The starting design is a 67-residue minibinder directed at haloacid dehalogenase.

Target sequence: MTSLSPGSADALLFDLGRVVLDIDFSKAIACWAGHAGCKPEAIVARYVRDSEAYRLHEVGKISDEEYFASLRASLGIGISDAQFLEGWNAIFAGEMPDVAELLPRAAKQMPLYAFSNTNQPHVDHFSKEYADLLGHFRELYLSSSIGLRKPDAAAFDHVVAAIGVPARRIVFFDDLAENVEGARARGLTAVHVTSPRDVGDALEALGI

Starting design: MKSREEKVKELIEMALEAASKTDNEDKKRKLYYIAFQLKNNDTDDKFYVRRGYYTLEEIKEMIKELR

Modelled complex:
């Protein structure tokens, strides 16, 4: 594995959720429970994030309407599409301050890219809400747009080809071990983010 | 000696019980979020809780502080 040193990278590739953007699912839970007239405990008990529908939605293979109907049904809540979407987008709780403040300086040194498993409603929302922050990225590789998701080999190969530098010259930041391992299997250098300071420490090691 | 899965389940129950007992809406929301994260968020040694990553032991202390 290539260690981080000054001059060892030509591009940086960032996950968004929980790395660049703060995520607070309690806001979705509160919003949905409020509209449904139920206790938040019921939503917590019934919510299953990692389902086939969730994965298909992340690659654009089922519609927003289809996915939201499926999730409302599994949660047992009878709220409108608009009420559900309100909670769905409420999860974005701001920038990760330790990382967000570093992006402008890093962008002056080399191109920055984002690589996110996401969905079009979230993309529509965070692209507007965080336009200034996301403007530091040269390109956003979004699973719902490219039809491929982490940790699939094809997804990393697509992004590496699109960036146009050797995989070993890209440093990838993600908080999920499976995504980190997926990147390493395709030849990228990867930092497993387990603290907000991990991004800053890696940039320092790179001379940024 | 308890398995990691048993420890996670106990912390979920502890967080939900604490949430049911507090009248402080901010504490209640944080406790539901912790329970949600413990249930839904991962395969790793640490759990994401708003701007931070925490071990099960640290999460236990967070729940105690919110009770």
């Amino acid at each position: 594995m290539t260690s981080l040193s000054p001059g060892s990278a030509d591009a940086l590739l960032f996950d968004l959720g929980r790395v660049v953007l703060d995520i607070d699912f309690s806001k979705a839970i509160a919003c949905w429970a409020g509209h449904a007239g139920c206790k938040p405990e019921a939503i917590v008990a019934r919510y299953v994030r990692d389902s086939e529908a969730y994965r298909l939605h992340e690659v654009g293979k089922i519609s927003d309407e289809e996915y939201f109907a499926s999730l409302r049904a599994s949660l047992g809540i009878g709220i409108s599409d608009a009420q559900f979407l309100e909670g769905w987008n409420a999860i974005f709780a701001g920038e990760m301050p330790d990382v967000a403040e570093l992006l402008p300086r890093a962008a002056k040194q080399m191109p920055l890219y984002a690589f996110s498993n996401t969905n079009q409603p979230h993309v529509d929302h965070f692209s507007k809400e965080y336009a200034d922050l996301l403007g530091h990225f040269r390109e956003l590789y979004l699973s719902s747009s490219i039809g491929l998701r982490k940790p699939d080999a094809a997804a990393f190969d697509h992004v590496v080809a699109a960036i146009g530098v050797p995989a070993r010259r890209i440093v990838f930041f993600d908080d999920l071990a499976e995504n980190v391992e997926g990147a390493r299997a395709r030849g990228l250098t990867a930092v497993h983010v387990t603290s907000p300071r991990d991004v800053g420490d890696a940039l320092e090691a790179l001379g940024i | 000696m308890k398995s990691r899965e048993e420890k996670v389940k106990e912390l979920i129950e502890m967080a939900l019980e604490a949430a049911s007992k507090t009248d402080n809406e901010d504490k209640k929301r944080k406790l539901y979020y912790i329970a949600f994260q413990l249930k839904n968020n991962d395969t790793d040694d640490k759990f994401y809780v708003r701007r931070g990553y925490y071990t099960l032991e640290e999460i236990k202390e967070m729940i105690k502080e919110l009770r």

The binder's second helix lies against the target. From it, Tyr32 meets target Pro40 and Glu41, Tyr33 runs along target Ile23 to Ser26, and Phe36 rests on a hydrophobic patch of target Phe25, Ile29 and Tyr47. Binder Lys39 hydrogen-bonds to the target backbone at Val44 and Ala45.

Two binder strands and their connecting loop extend the interface. Their Arg50 and Arg51 pair with the acidic target patch of Asp22 and Asp24, while the flanking Tyr48 and Tyr53 both reach target Arg18. All structures and outcomes here come from computational prediction, and none is measured.

## Variant 1: position 40

If N40R is made, binding to the target is predicted to be far better. Binder Asn40, late in the second helix, rests against target Tyr47. Arginine keeps that contact, reaches target Phe25 and forms a backbone hydrogen bond to target Arg49. Elsewhere, binder Leu16 meets target Val44 and Ala45, and binder Lys28 pairs with target Glu41. The broader fit seems to outweigh placing a positive charge near target Arg18. This variant becomes the parent sequence, on which further replacements are made.

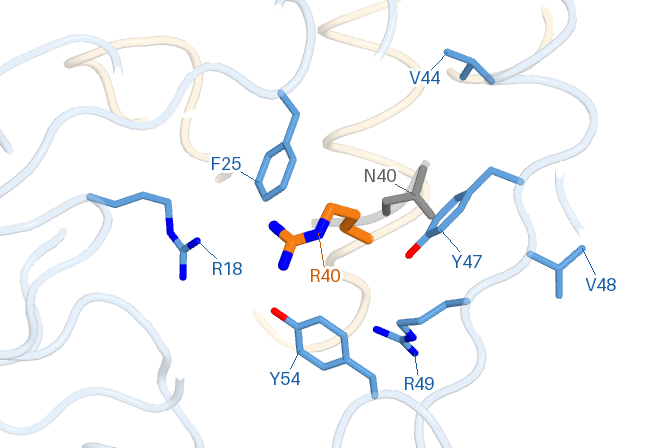
N40R, with the old side chain gray, the new one orange, and target residues including Arg18, Phe25, Tyr47 and Arg49 blue. In every panel, a dashed line is a polar contact in that particular model; the text follows the consensus of the predictions, so the two can differ.

## Variant 2: position 42

For D42W, predicted affinity is severely compromised. Binder Asp42, in the loop after the second helix, only grazes target Arg49, yet the variant cannot be placed reliably on the target. A bulky ring may disturb the loop, or the negative charge may matter, but so slight a contact does not explain the loss.

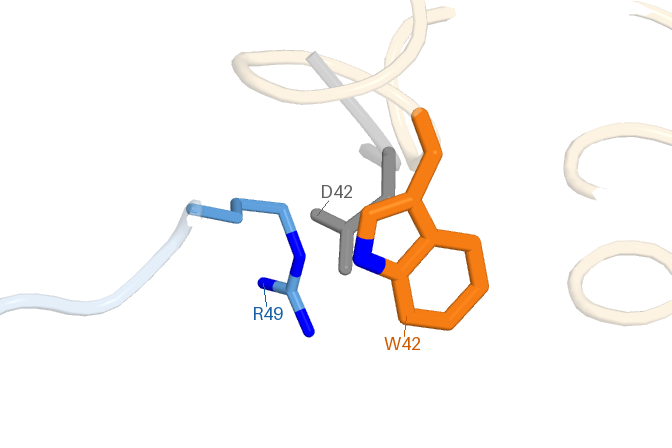
D42W beside target Arg49.

## Variant 3: positions 19, 32 and 40

With A19K+Y32R+R40Y installed, the design is expected to be a far inferior binder. No dependable binding arrangement emerges. In the parent sequence, Ala19 brushes target Glu41, Tyr32 covers a surface that includes target Ile29, Pro40 and Val44, and Arg40 lies against target Phe25 and Tyr47. Replacing well-packed side chains is a plausible cause, though no single replacement can be blamed.

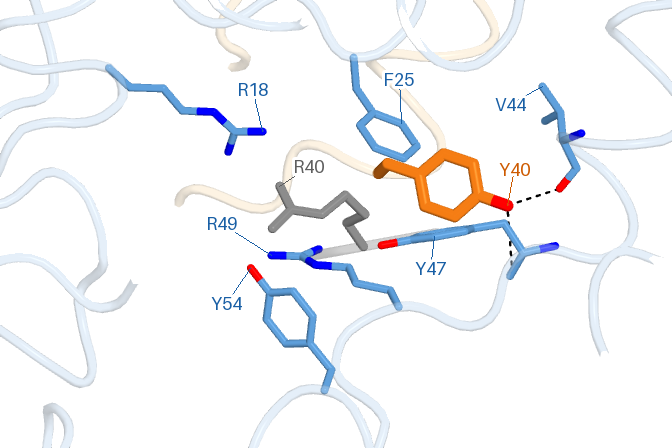
R40Y with target Arg18, Phe25, Tyr47 and Arg49.

## Variant 4: position 48

With Y48F applied, modelled binding is greatly reduced. Binder Tyr48, on the first strand, lies against target Arg18 and Met96 and hydrogen-bonds to target Asp22. Phenylalanine lacks the hydroxyl, and the variant finds no convincing position on the target. That bond may matter in this particular sequence, but the cause is uncertain without a reliable structure.

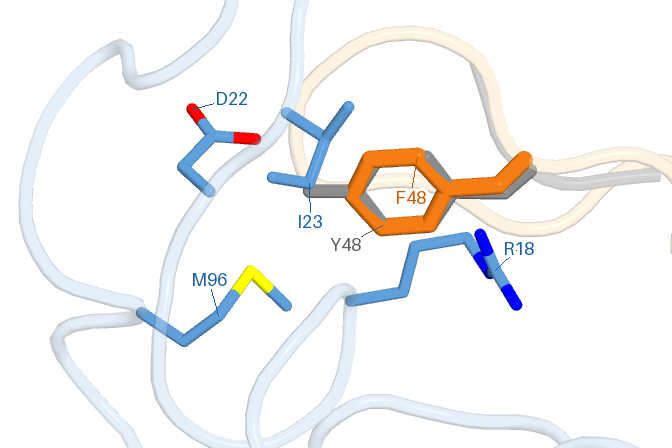
Y48F near target Arg18, Asp22, Ile23 and Met96.

## Variant 5: positions 19, 44 and 48

A19S+D44E+Y48F is a computed improvement on the parent sequence. On the binder's first helix, Ser19 turns a marginal contact with target Glu41 into packing and a hydrogen bond. In the binder loop, Glu44 gives up the hold that Asp44 has on target Leu176 and the Ala177 backbone. Binder Phe48 retains only target Arg18.

Since Y48F alone is strongly unfavorable, one or both of its companions apparently compensate, and the tyrosine hydroxyl is not essential. The serine's new bond is a candidate, but it is never tested alone. All three replacements are carried forward.

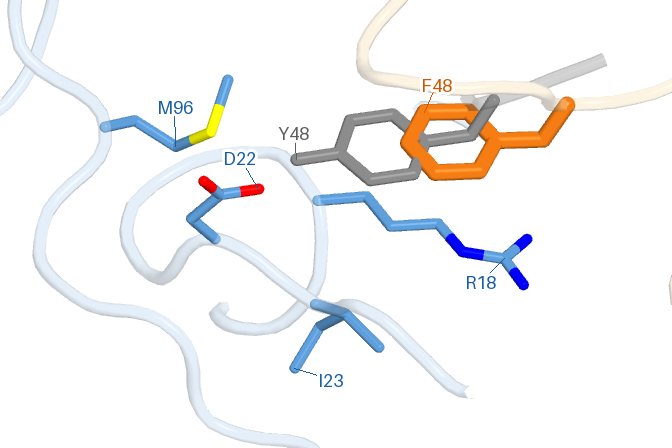
Y48F in the combined variant, with target Arg18, Asp22, Ile23 and Met96.

## Variant 6: position 53

If Y53W is made, binding is predicted to be better. In the parent sequence, Tyr53 on the second strand touches just target Asp175 and Thr194. Tryptophan spreads across target Arg18, Met96, Asp175 and Val193 to Pro196, with a hydrogen bond to Asp175. The larger ring probably fills this mixed surface more fully while still offering a hydrogen-bond donor. Trp53 is kept.

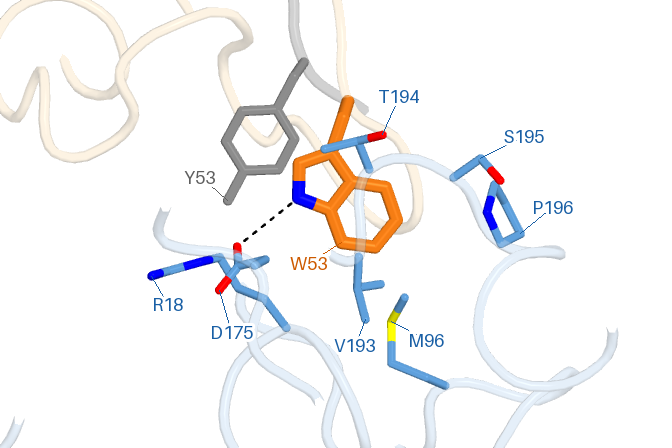
Y53W among target Arg18, Met96, Asp175 and Val193 to Pro196.

## Variant 7: position 36

Computed affinity for F36I is compromised. Binder Phe36 sits against target Phe25, Ile29, Val44 and Tyr47, and isoleucine no longer reaches Ile29. Binder Tyr33 also loses its bond to the target Ile23 backbone, and binder Trp53 leaves target Met96. A new hydrogen bond from binder Arg40 to target Tyr47 does not make up the difference. The patch seems to prefer the reach of a flat ring to a shorter, branched side chain.

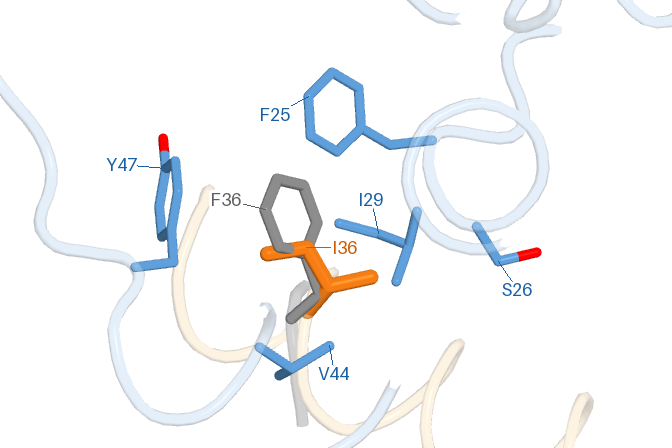
F36I against target Phe25, Ile29, Val44 and Tyr47.

## Variant 8: position 32

With Y32H installed, the design is expected to be an inferior binder. Binder Tyr32 spans target Ser26, Ile29, Pro40, Glu41 and Val44. Histidine keeps only Pro40 and Glu41, although it hydrogen-bonds to the latter. Nearby, binder Arg29 and Tyr33 lose contacts with target Ser26, and binder Phe36 leaves target Val44. The smaller, more polar ring appears unable to bridge these two target helices.

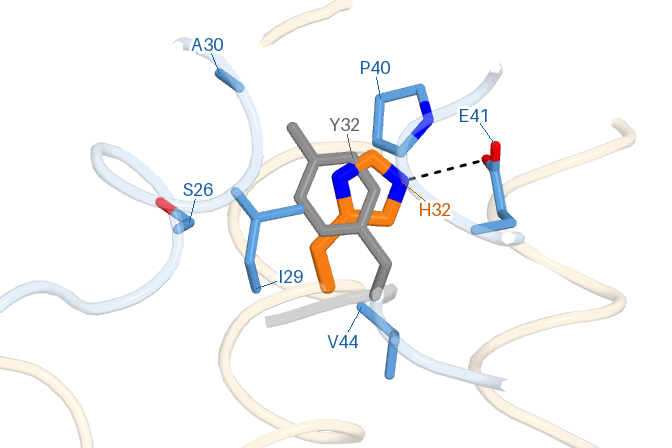
Y32H with target Ser26, Ile29, Pro40, Glu41 and Val44.

## Variant 9: positions 36, 50 and 53

With F36I+R50D+W53F applied, predicted binding is sharply reduced, and the binder sits differently. Its Ile36 has no lasting contact, its Asp50 only skims target Arg49, and its Phe53 moves to target Pro40, Glu41 and Val44. The salt bridges from binder Arg50 to target Asp22 and Asp24 are gone, and an aspartate would probably be repelled there. With both aromatic positions also changed, the effect of the charge reversal cannot be separated.

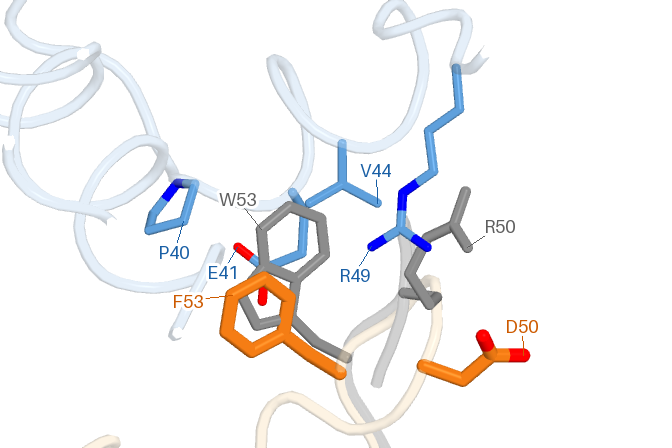
W53F and R50D, with the old binder laid onto the variant's pose, near target Pro40, Glu41, Val44 and Arg49.

## Variant 10: position 16

L16Y is a large predicted regression from the parent sequence. Binder Leu16, on the first helix, touches target Glu41, Val44 and Ala45, and tyrosine loses Ala45. Binder Tyr32 also stops packing against target Glu41, as does binder Lys39 against target Val44 and Tyr47. The ring may be too bulky for this space and loosen the neighboring helix's fit.

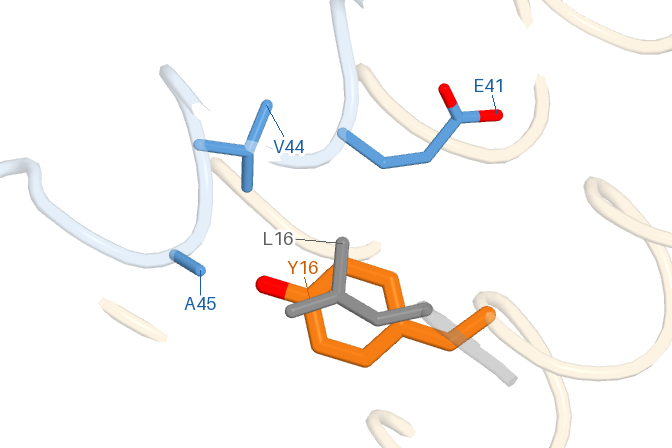
L16Y facing target Glu41, Val44 and Ala45.

## Variant 11: position 41

If N41F is made, binding is expected to be better. Binder Asn41, at the end of the second helix, hardly reaches target Arg49. Phenylalanine lies against target Arg18 and Leu176, plausibly because an aromatic ring suits both an arginine's flat face and a leucine's hydrocarbon. Binder Asp42 gains a salt bridge to target Arg49, and binder Lys46 settles against target Thr194.

In exchange, binder Arg40 loses its packing with target Tyr47 and its backbone bond to target Arg49, and binder Glu44 loses packing with target Ala177. Phe41 joins the parent sequence.

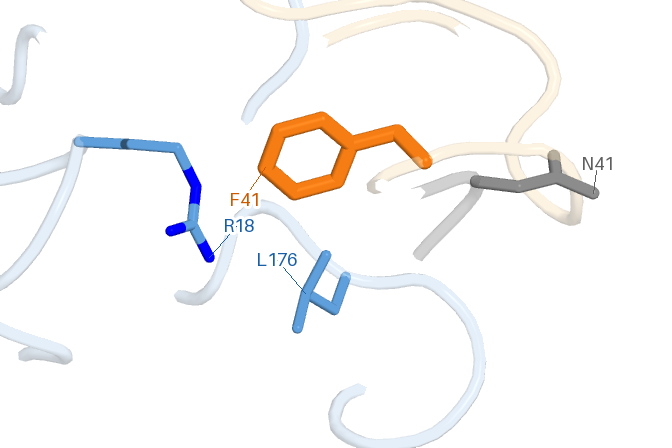
N41F beside target Arg18 and Leu176.

## Variant 12: position 32

For Y32Q, modelled affinity is severely compromised. Glutamine hydrogen-bonds to target Glu41 but, of the broad surface tyrosine covers, packs only against target Pro40. Binder Arg29 loses packing with target Ser26, and binder Phe36 with target Val44. As with histidine, a polar bond seems a poor substitute for broad coverage, and having no ring at all may explain the larger loss.

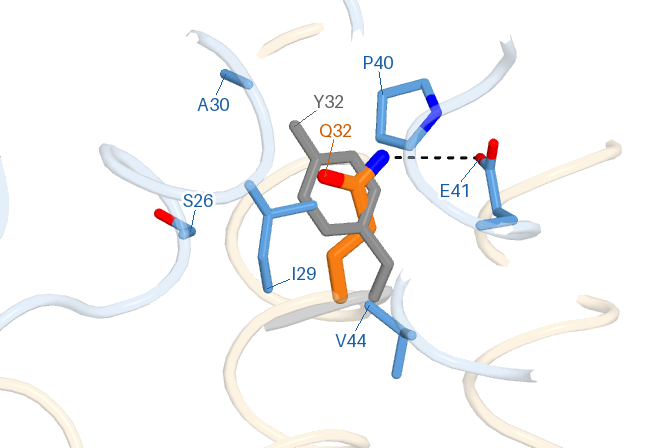
Y32Q with target Ser26, Ile29, Pro40, Glu41 and Val44.

## Variant 13: position 39

With K39Q installed, the design is predicted to be an inferior binder. Binder Lys39 hydrogen-bonds to the target backbone at Val44, Ala45 and Tyr47 and lies along Val44 and Tyr47. Glutamine keeps only the Val44 bond. Lysine's charged tip probably suits the carbonyls exposed at the end of this target helix. Among other shifts, binder Asp42 loses its salt bridge to target Arg49, while binder Arg29 gains one to target Asp24.

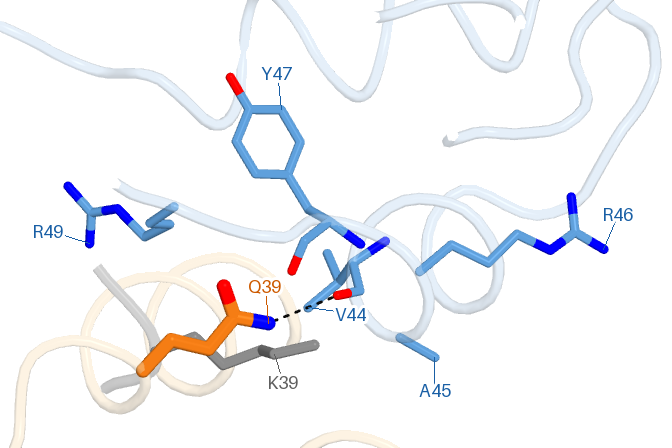
K39Q alongside target Val44 to Tyr47 and Arg49.

## Variant 14: position 39

With K39A applied, computed binding is reduced. Alanine gives up the lysine's contacts and makes only a backbone hydrogen bond to target Arg49. Binder Arg40 regains its own backbone bond there and binder Arg29 pairs with target Asp24, but binder Tyr32 leaves target Glu41. Together with the glutamine variant, this suggests that the site favors a long, positively charged donor.

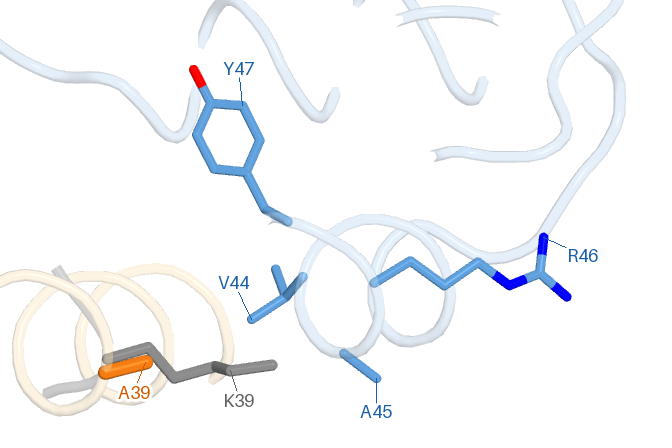
K39A alongside target Val44, Ala45, Arg46 and Tyr47.

## Variant 15: positions 28, 32 and 53

K28H+Y32H+W53H is a large computed regression from the parent sequence, and it yields no trustworthy complex. It removes binder Lys28, which pairs with target Glu41, and shrinks the broadly packed binder Tyr32 and Trp53. Y32H is already unfavorable alone, but each replacement's share in this loss is unknown.

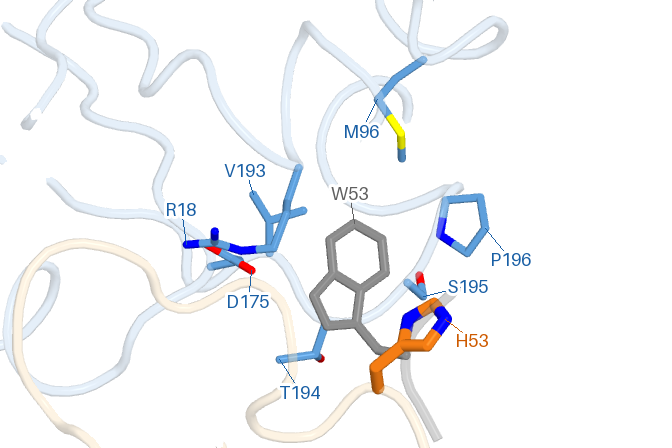
W53H, with the variant laid onto the earlier design's pose, among target Arg18, Met96, Asp175 and Val193 to Pro196.

## Variant 16: position 28

If K28A is made, binding is predicted to be comparable. Binder Lys28, early in the second helix, forms a salt bridge with target Glu41, which alanine scarcely reaches. The bridge seems to add little, perhaps because water competes for it or because binder Ser19 already bonds to that glutamate. The parent sequence keeps Lys28.

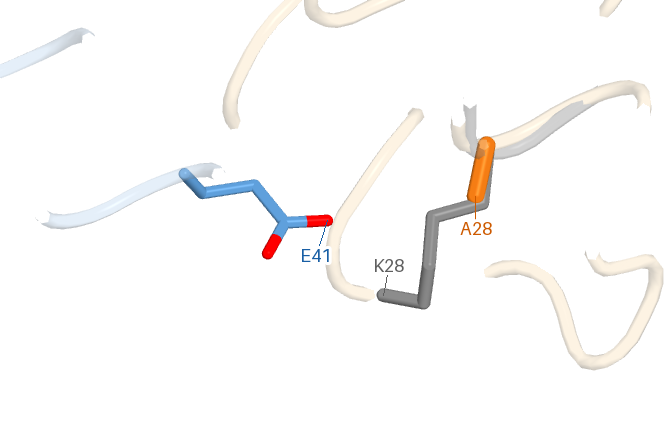
K28A beside target Glu41.

## The resulting design

The best design is variant 11, which carries A19S+N40R+N41F+D44E+Y48F+Y53W. It is predicted to bind far better than the start, and its interface is modelled with confidence.

Final sequence: MKSREEKVKELIEMALEASSKTDNEDKKRKLYYIAFQLKRFDTEDKFFVRRGWYTLEEIKEMIKELR

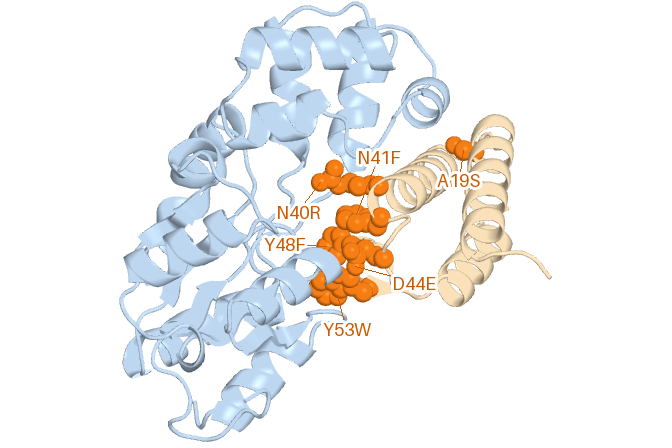
The whole final complex, with the target pale blue, the binder pale orange and side chains that differ from the start as orange spheres.

## What this target wants

The predictions favor large aromatic side chains on the binder. Tyr32 bridges target Ile29 and Pro40, Phe36 covers the patch around target Phe25, Phe41 meets target Arg18 and Leu176, and Trp53 fills the surface around target Met96, Asp175 and Thr194. They also favor binder Lys39 against the target backbone, Arg40 over target Phe25, and leucine over tyrosine at binder position 16.

Binder Arg50 and Arg51 complement the target's acidic patch and look worth keeping, although neither is changed alone. Binder Ser19 and Glu44 are supported only as a group with Phe48, while position 28 tolerates alanine.

The predictions disfavor smaller side chains at binder positions 32 and 36, glutamine or alanine at 39, tryptophan at 42, and Y48F without its companion replacements. Where a side chain already packs broadly, they favor preserving that coverage over trading it for a new hydrogen bond.